User: How does this starting nanobody sit on its target, a bacteriocin immunity protein from Lactococcus taiwanensis?

Target: MFDKKRRISKEAQELLTEVYDFILEDNLRDKERQIGLLAKNDLEKGRYTIAVLTQLRASLQREALNMPLSPQALAFYKRLAPRINKMAPLGTNRGNMMVGRSYLD

Starting design: EVQLVESGGGVVQPGGSLRLSCAASGFPIGSFVMSWVRQAPGKGPEWVSSIDRSGSFALYADSVKGRFTISRDNSKNTLYLQMNSLRPEDTALYYCARDVRPLTGERGGVSSQGTLVTVSS

Computed backbone of the complex, before any changes:
């Protein structure tokens, strides 16, 4: 975290709080916690909230293909799409496709 | 009836150490993530650290990482903050809180009144 004073949007504050809560859940799998830690770092560095949301969703989708998500990770995952849709509803613009890389690539 | 009461604040020279305690009553801290938050004179609240329910994993603000250690004893319903290598910029009113608000540090729910830590240069 820089000493630089910076306004943080309400959306970023809310997501960072949810990411902290997620990282600190009991019985989280190691890869799920690592995904959260990387997203936390991105948010603290000021990366745009929608970019972090997209990458979080992609990361958990990829992990779900390998093995079922923990209940806590599944609950967190289910909250991501509504947030993404609220902040940047997808239109017909193909260049705005929400295909993010996993944090664990 | 639900309360958090902290203690252990005081005046210390740079490089010194202090240990803060936060005793909970009216609820079992073992069921909650617990946090420390500080507010320096003339500034807004700053999140310091949070610890998971069992005490096995903790997060720290970059400004305190490596110097502060959060811990808990659920059998005593008490949260701790060990502060080492203290610096003048650590001077603040320190609160413990249930749950986490990392960017604002403020919690509208259960939090303590605060204990003053002064690190004189």
């Amino acid at each position: 975290m820089f000493d630089k004073k910076r306004r943080i949007s309400k959306e970023a504050q809310e997501l960072l709080t949810e990411v902290y809560d997620f990282i600190l859940e009991d019985n989280l799998r190691d890869k799920e916690r690592q995904i959260g830690l990387l997203a936390k770092n991105d948010l603290e560095k000021g990366r745009y909230t929608i970019a972090v949301l997209t990458q979080l969703r992609a990361s958990l989708q990829r992990e779900a293909l390998n093995m079922p998500l923990s209940p806590q990770a599944l609950a967190f995952y289910k909250r991501l799409a509504p947030r993404i849709n609220k902040m940047a509803p997808l239109g017909t613009n193909r260049g705005n496709m929400m295909v993010g890389r996993s944090y664990l690539d | 009836e639900v309360q958090l009461v902290e203690s252990g604040g005081g005046v210390v020279q740079p490089g010194g150490s202090l240990r803060l305690s936060c005793a909970a009553s009216g609820f079992p801290i073992g069921s909650f993530v617990m946090s420390w938050v500080r507010q320096a004179p003339g500034k807004g609240p700053e999140w310091v650290s949070s610890i998971d329910r069992s005490g096995s994993f903790a997060l720290y603000a970059d400004s305190v990482k490596g110097r502060f250690t959060i811990s808990r004893d659920n059998s005593k319903n008490t949260l701790y903050l060990q502060m080492n290598s203290l610096r003048p910029e650590d001077t603040a009113l320190y609160y413990c809180a249930r749950d986490v608000r990392p960017l604002t540090g403020e919690r509208g729910g259960v939090s303590s009144q605060g204990t003053l830590v002064t690190v004189s240069s």

Reply: The structures and binding changes here are all computed predictions, not measurements. The binder lies against a mostly helical surface. Its V33, W47, L59, P102 and L103 cover target L16, Y20, I23 and L24, while its F57 rests against target I23, L24, R33 and L37. Binder R53 leans on D26 in a target loop, and binder K65 sits near the like charge of target K40.

User: Before I put P102→Q on the order sheet, is it predicted to hurt binding?

Reply: Yes, predicted binding suffers. The proline rests on target Y20, and the glutamine mutant cannot be placed reliably. Proline probably offers both a stiff loop and a nonpolar face for the aromatic ring.

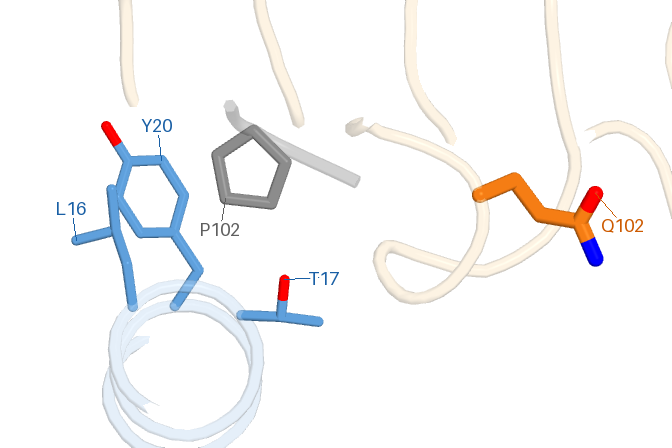
P102→Q laid onto the starting pose, with the old side chain gray, the new one orange and target L16, T17 and Y20 blue. The close-ups each come from a single predicted structure, whose polar contacts are dashed; some don't hold up in repeat predictions, and the text doesn't count them.

User: Relative to the start, is R53→N modelled as tighter or looser?

Reply: Looser, in the prediction. Arginine lies against target D26, whereas asparagine leaves the docking uncertain. A long, positive side chain may suit this acidic loop better.

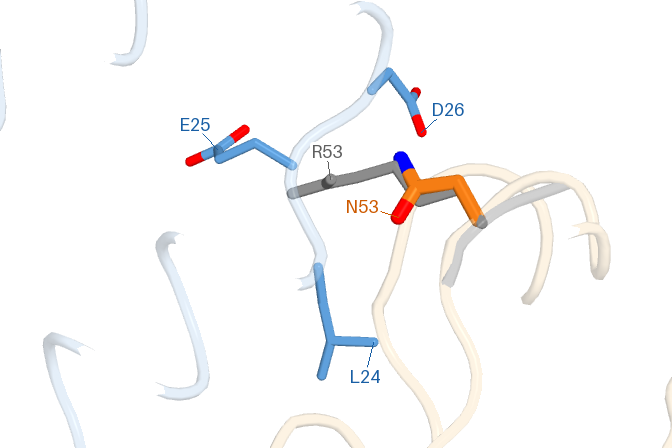
R53→N overlaid on the starting pose, beside target L24, E25 and D26.

User: Would the V100→K mutant be expected to bind less well?

Reply: Yes, it is expected to bind less well. Valine only grazes target T17 and D21. Lysine could in principle pair with that aspartate, but no dependable complex emerges, so the contacts leave the loss unexplained.

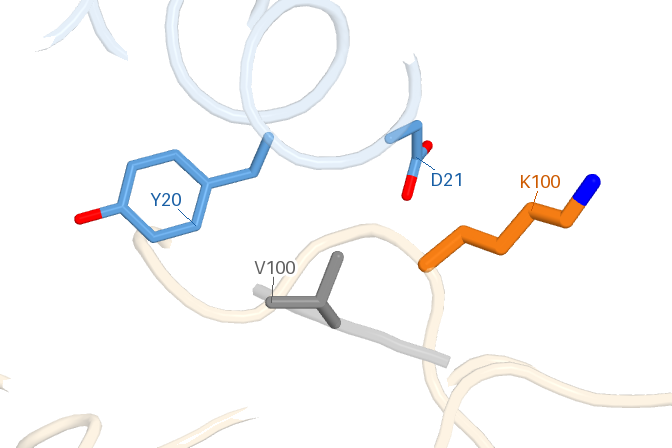
V100→K superimposed on the starting pose, near target Y20 and D21.

User: I'm worried R101→E might wreck binding. Should I be?

Reply: Yes, binding is predicted to worsen. Arginine just brushes target T17, and the glutamate mutant has no trustworthy placement. So slight a contact says little about whether charge, shape or loop conformation is responsible.

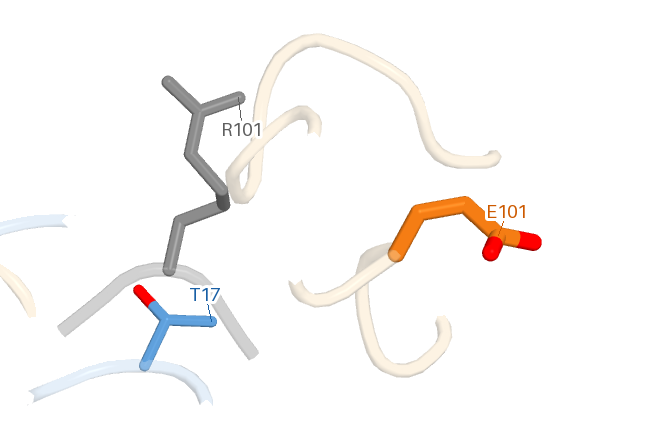
R101→E laid onto the starting pose, next to target T17.

User: Does F57→W leave predicted binding intact?

Reply: No, it impairs predicted binding, and the start remains the incumbent. Phenylalanine fits among target I23, L24, R33 and L37, while tryptophan yields no settled arrangement. Its larger ring may be too bulky for that patch.

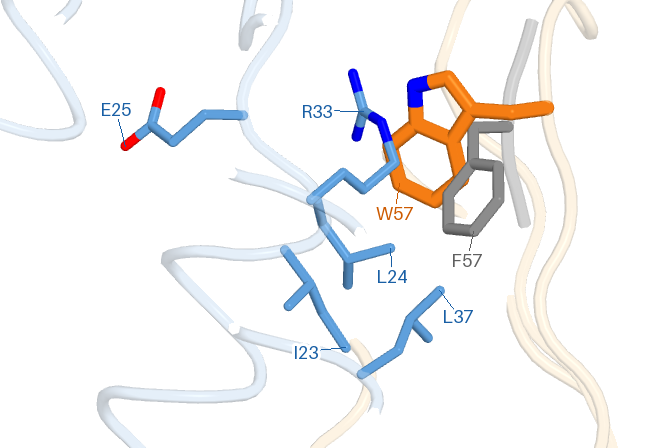
F57→W with target I23, L24, E25, R33 and L37.

User: Before I order D52→N, does the prediction say it hurts binding?

Reply: No, it helps predicted binding greatly, and this mutant becomes the incumbent. Aspartate hardly reaches target L24, but asparagine settles against both L24 and D26. Binder R53 trades its packing against target D26 for a backbone hydrogen bond, and binder S54 bonds to that same residue through backbone and side chain. Removing a negative charge while keeping the shape plausibly lets this binder loop approach the acidic target loop.

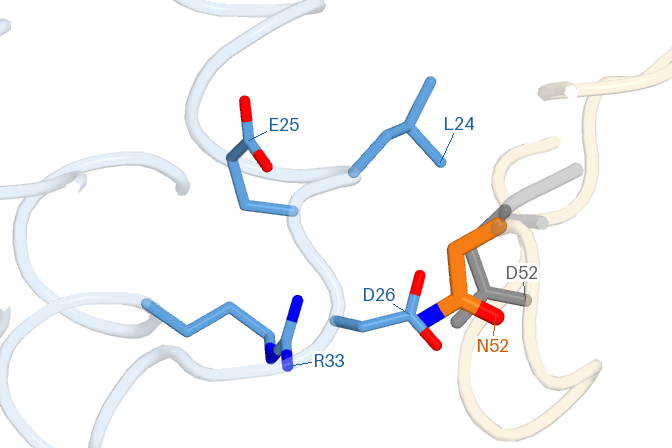
D52→N with target L24, E25, D26 and R33.

User: Against that incumbent, does L103→I come out tighter or looser?

Reply: Neither; predicted affinity is about the same, so the edit is not kept. Leucine touches target Q13 and L16, while isoleucine touches L16, T17 and Y20. Binder W47 loses its contact with target Y20, so the gains and losses may cancel.

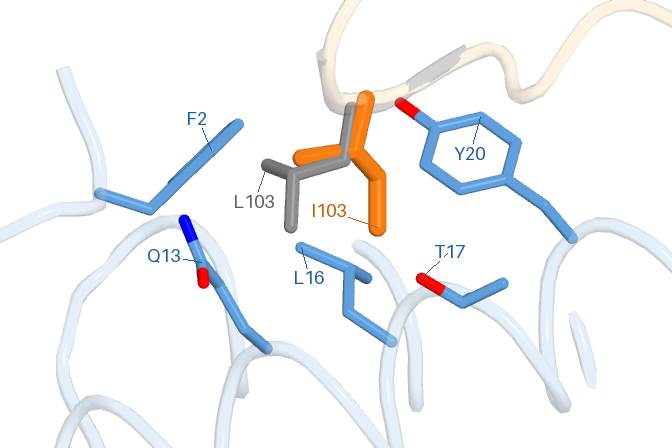
L103→I with target F2, Q13, L16, T17 and Y20.

User: Would F57→Q + R101→H be expected to bind less well than the incumbent?

Reply: Yes, far less well, by the prediction. Phenylalanine covers target I23, R33 and L37, but glutamine keeps only R33. Histidine lies against target T17 and hydrogen-bonds to its backbone, improving on arginine's faint touch, while binder L103 loses target Q13. Lost hydrophobic packing at 57 is a plausible cause, though the pair does not isolate it.

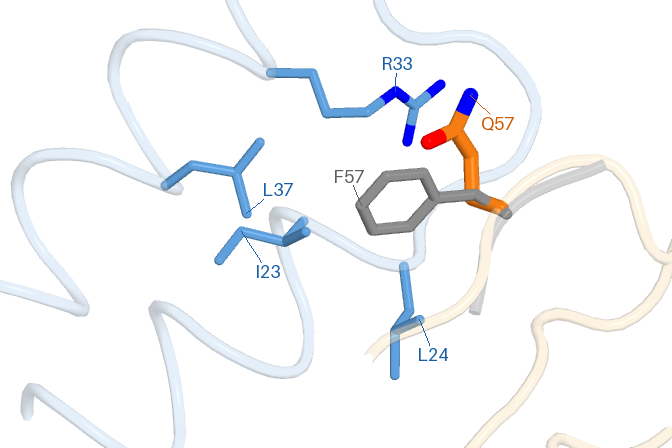
F57→Q with target I23, L24, R33 and L37.

User: Should I worry that F57→I + L59→D might wreck binding?

Reply: Yes, binding is predicted to worsen sharply. Binder F57 and L59 together cover target Y20, I23, L24, R33 and L37, and without them the docking is unreliable. Losing the ring could matter, as could putting a charge against nonpolar side chains.

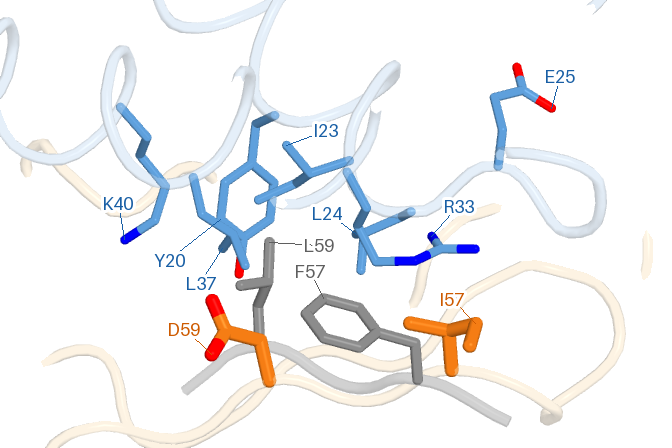
F57→I + L59→D with target residues including Y20, I23, L24, R33 and L37.

User: Does R101→D + L103→V leave modelled binding intact?

Reply: Yes, and modelled binding improves greatly, so both edits join D52→N in the incumbent. Where arginine skims target T17, aspartate rests against it and makes a hydrogen bond. Valine meets target L16, T17 and Y20, in place of leucine's Q13 and L16, and binder R107 gains a salt bridge with target D21. The shorter side chains may seat this loop better along the helix, but neither edit can take the credit alone.

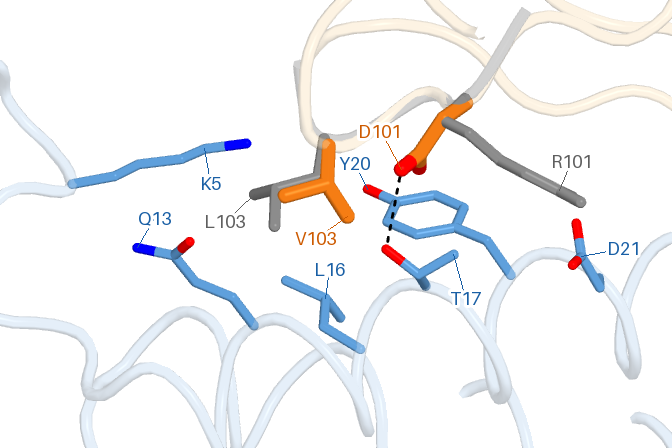
R101→D + L103→V with target K5, Q13, L16, T17, Y20 and D21.

User: Before F57→R + L59→I goes on the order sheet, is it predicted to hurt?

Reply: Yes, predicted binding suffers badly. The incumbent's F57 and L59 meet over target I23 and cover its neighbours, whereas this mutant has no convincing fit. Arginine brings charge to a patch that includes target R33, and isoleucine branches closer to the backbone than leucine. Either could disturb the packing.

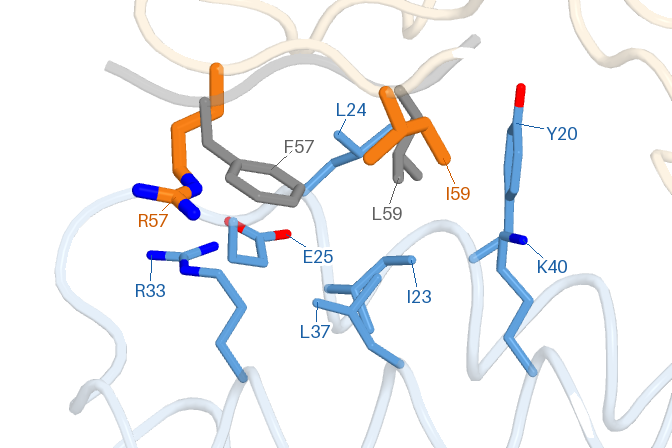
F57→R + L59→I with target residues including Y20, I23, L24, R33 and L37.

User: Is V33→A + R53→N computed to be tighter or looser than the incumbent?

Reply: Much looser, as computed. Alanine gives up valine's contact with target L24. Asparagine keeps the backbone bond to target D26 and lies against it, but lacks the salt bridge that the incumbent's R53 makes with target E25. Binder N52 gains a hydrogen bond to target D26, apparently too little to compensate. R53→N is also unfavorable in the starting design, so both edits may contribute.

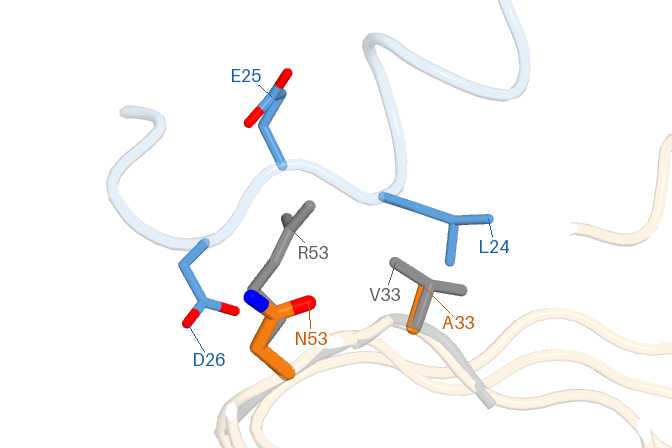
V33→A + R53→N with target L24, E25 and D26.

User: Would F57→M be predicted to bind less well?

Reply: Yes, it is predicted to bind less well. Methionine reaches the same target residues as phenylalanine, I23, R33 and L37, although binder S50 loses touch with target L24. A flexible chain probably fills this patch less snugly than a flat ring.

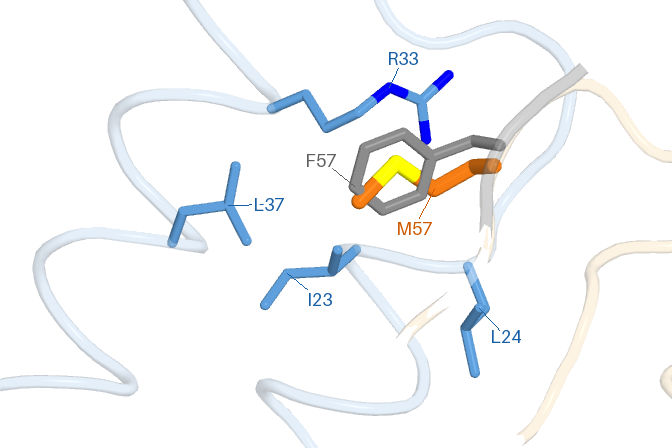
F57→M with target I23, L24, R33 and L37.

User: I'm worried about what P102→G does to binding. Should I be?

Reply: Yes, binding is expected to weaken. Proline sits against target Y20, which glycine scarcely reaches, and binder S50 again loses target L24. As with glutamine here, the likely cost is proline's packing surface, its rigidity or both.

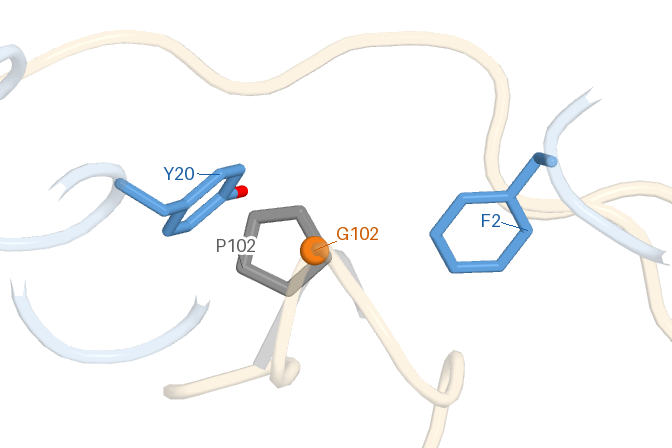
P102→G with target F2 and Y20.

User: Does G30→S + R53→K leave predicted binding intact?

Reply: Yes, predicted binding is essentially untouched, and the incumbent stays. Neither glycine nor serine at 30 has a lasting contact with the target. Lysine keeps the backbone bond to target D26 but drops the salt bridge with E25, which suggests that bridge is dispensable.

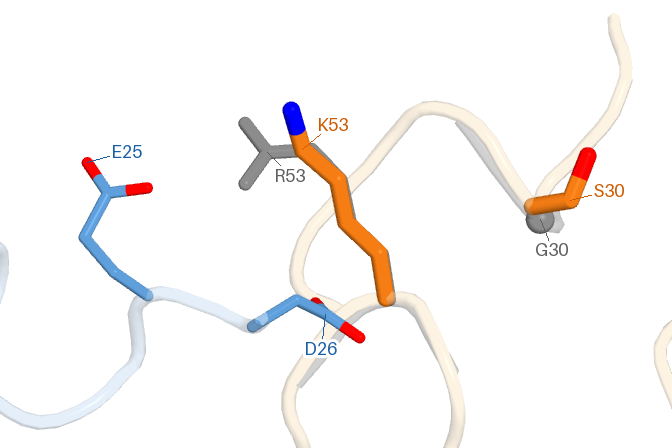
G30→S + R53→K with target E25 and D26.

User: Before I order F32→H + R53→P, is it expected to hurt binding?

Reply: Yes, expected binding suffers. Position 32 holds no steady contact either way. Proline touches target D26 but loses arginine's backbone bond to it and the bridge to E25. Binder N52 swaps packing for a hydrogen bond with target D26, and binder W47 loses target Y20. Proline's lack of a backbone NH could explain the decline, though an indirect effect of F32→H remains possible.

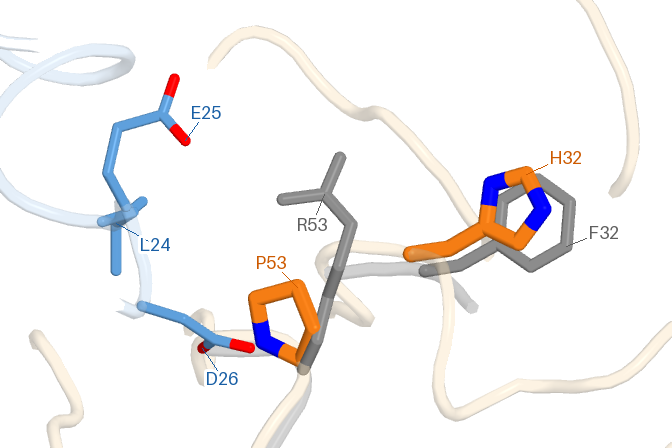
F32→H + R53→P with target L24, E25 and D26.

User: Relative to the incumbent, is N52→F modelled as tighter or looser?

Reply: Far looser, as modelled. Asparagine tucks against target L24 and D26, while the phenylalanine mutant cannot be positioned with any certainty. There is probably too little room for the ring.

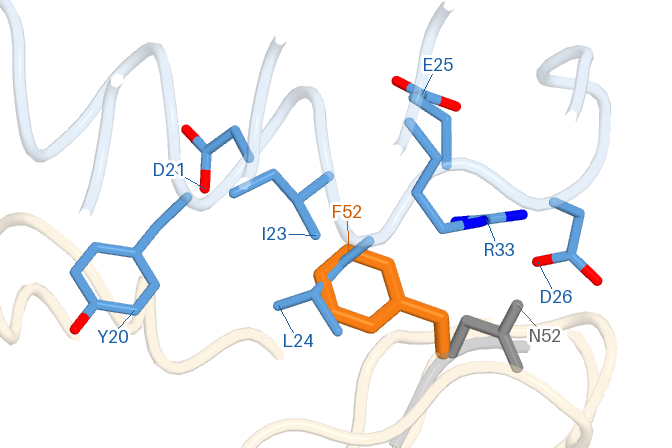
N52→F laid onto the incumbent's pose, with target residues including I23, L24, E25 and D26.

User: Would N52→L be expected to bind less well than the incumbent?

Reply: Yes, predicted binding falls a long way. Leucine still touches target L24 and D26, but its neighbours' contacts change. Binder V33 loses target L24, binder S54 loses its backbone bond to target D26, and binder R53 leans on that aspartate while giving up its bridge to target E25. The site seems to need a small, neutral, polar residue.

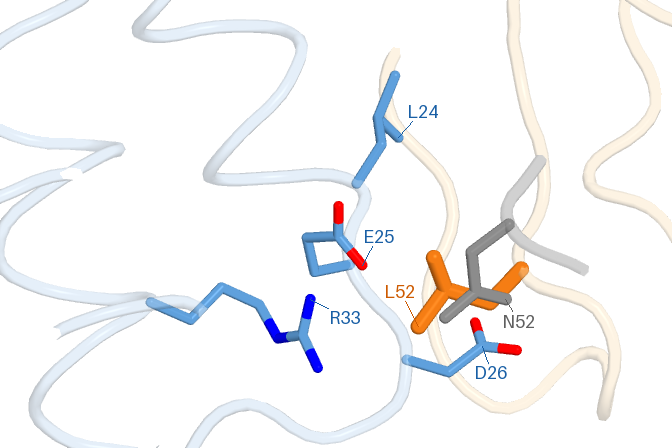
N52→L with target L24, E25, D26 and R33.

User: Does R53→K alone leave computed binding intact?

Reply: Yes, computed binding is essentially unchanged, so the incumbent keeps arginine. Lysine again preserves the backbone bond to target D26 without bridging to E25, supporting the inference that the bridge adds little.

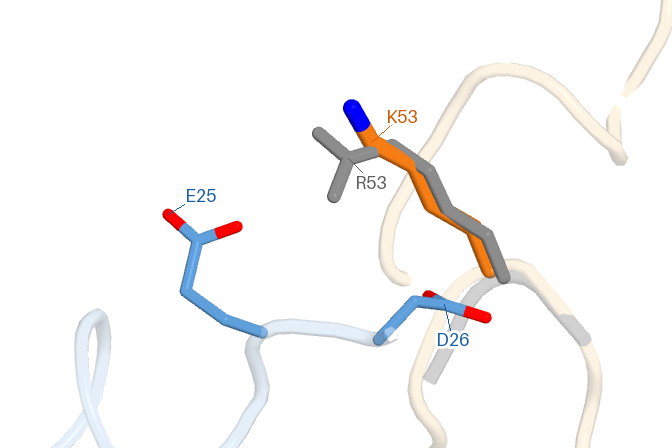
R53→K with target E25 and D26.

User: Which design ranks best overall?

Reply: The incumbent carrying D52→N + R101→D + L103→V. It is predicted to bind far better than the start, with a confidently modelled interface.

Its sequence: EVQLVESGGGVVQPGGSLRLSCAASGFPIGSFVMSWVRQAPGKGPEWVSSINRSGSFALYADSVKGRFTISRDNSKNTLYLQMNSLRPEDTALYYCARDVDPVTGERGGVSSQGTLVTVSS

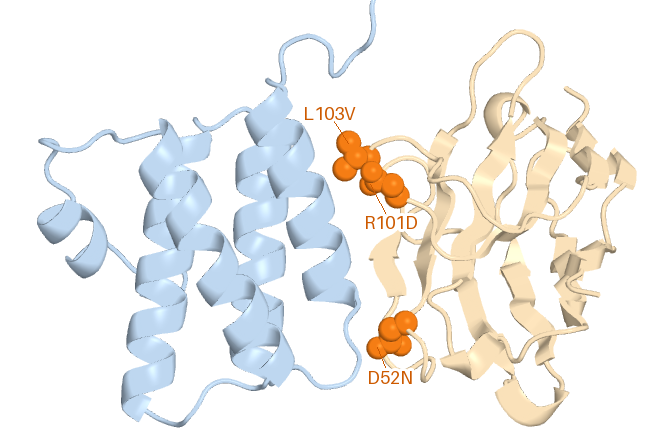
The whole final complex, with the target pale blue, the binder pale orange and the side chains that differ from the start as orange spheres.

User: What does this target want from a binder?

Reply: The predictions favor nonpolar cover for its helices. Binder F57 lies over target I23, R33 and L37, while binder V33, W47, S50, L59 and P102 share target Y20, I23 and L24. Phenylalanine outranks both tryptophan and methionine at 57, and proline outranks glutamine and glycine at 102.

At the target's acidic loop, they favor a small neutral amide at binder position 52, with hydrogen bonds to target D26 from binder S54 and the backbone of 53, where arginine or lysine serves. Along target L16 to D21, they favor binder D101 and V103 as a pair, one short and polar and the other compact and hydrophobic, with binder R107 bridging to target D21.

They disfavor a negative charge or a large hydrophobic residue at 52, and any tested replacement of F57 or P102. Shrinking V33, replacing L59 and putting proline at 53 also look unfavorable for the binder, though that evidence comes only from paired edits.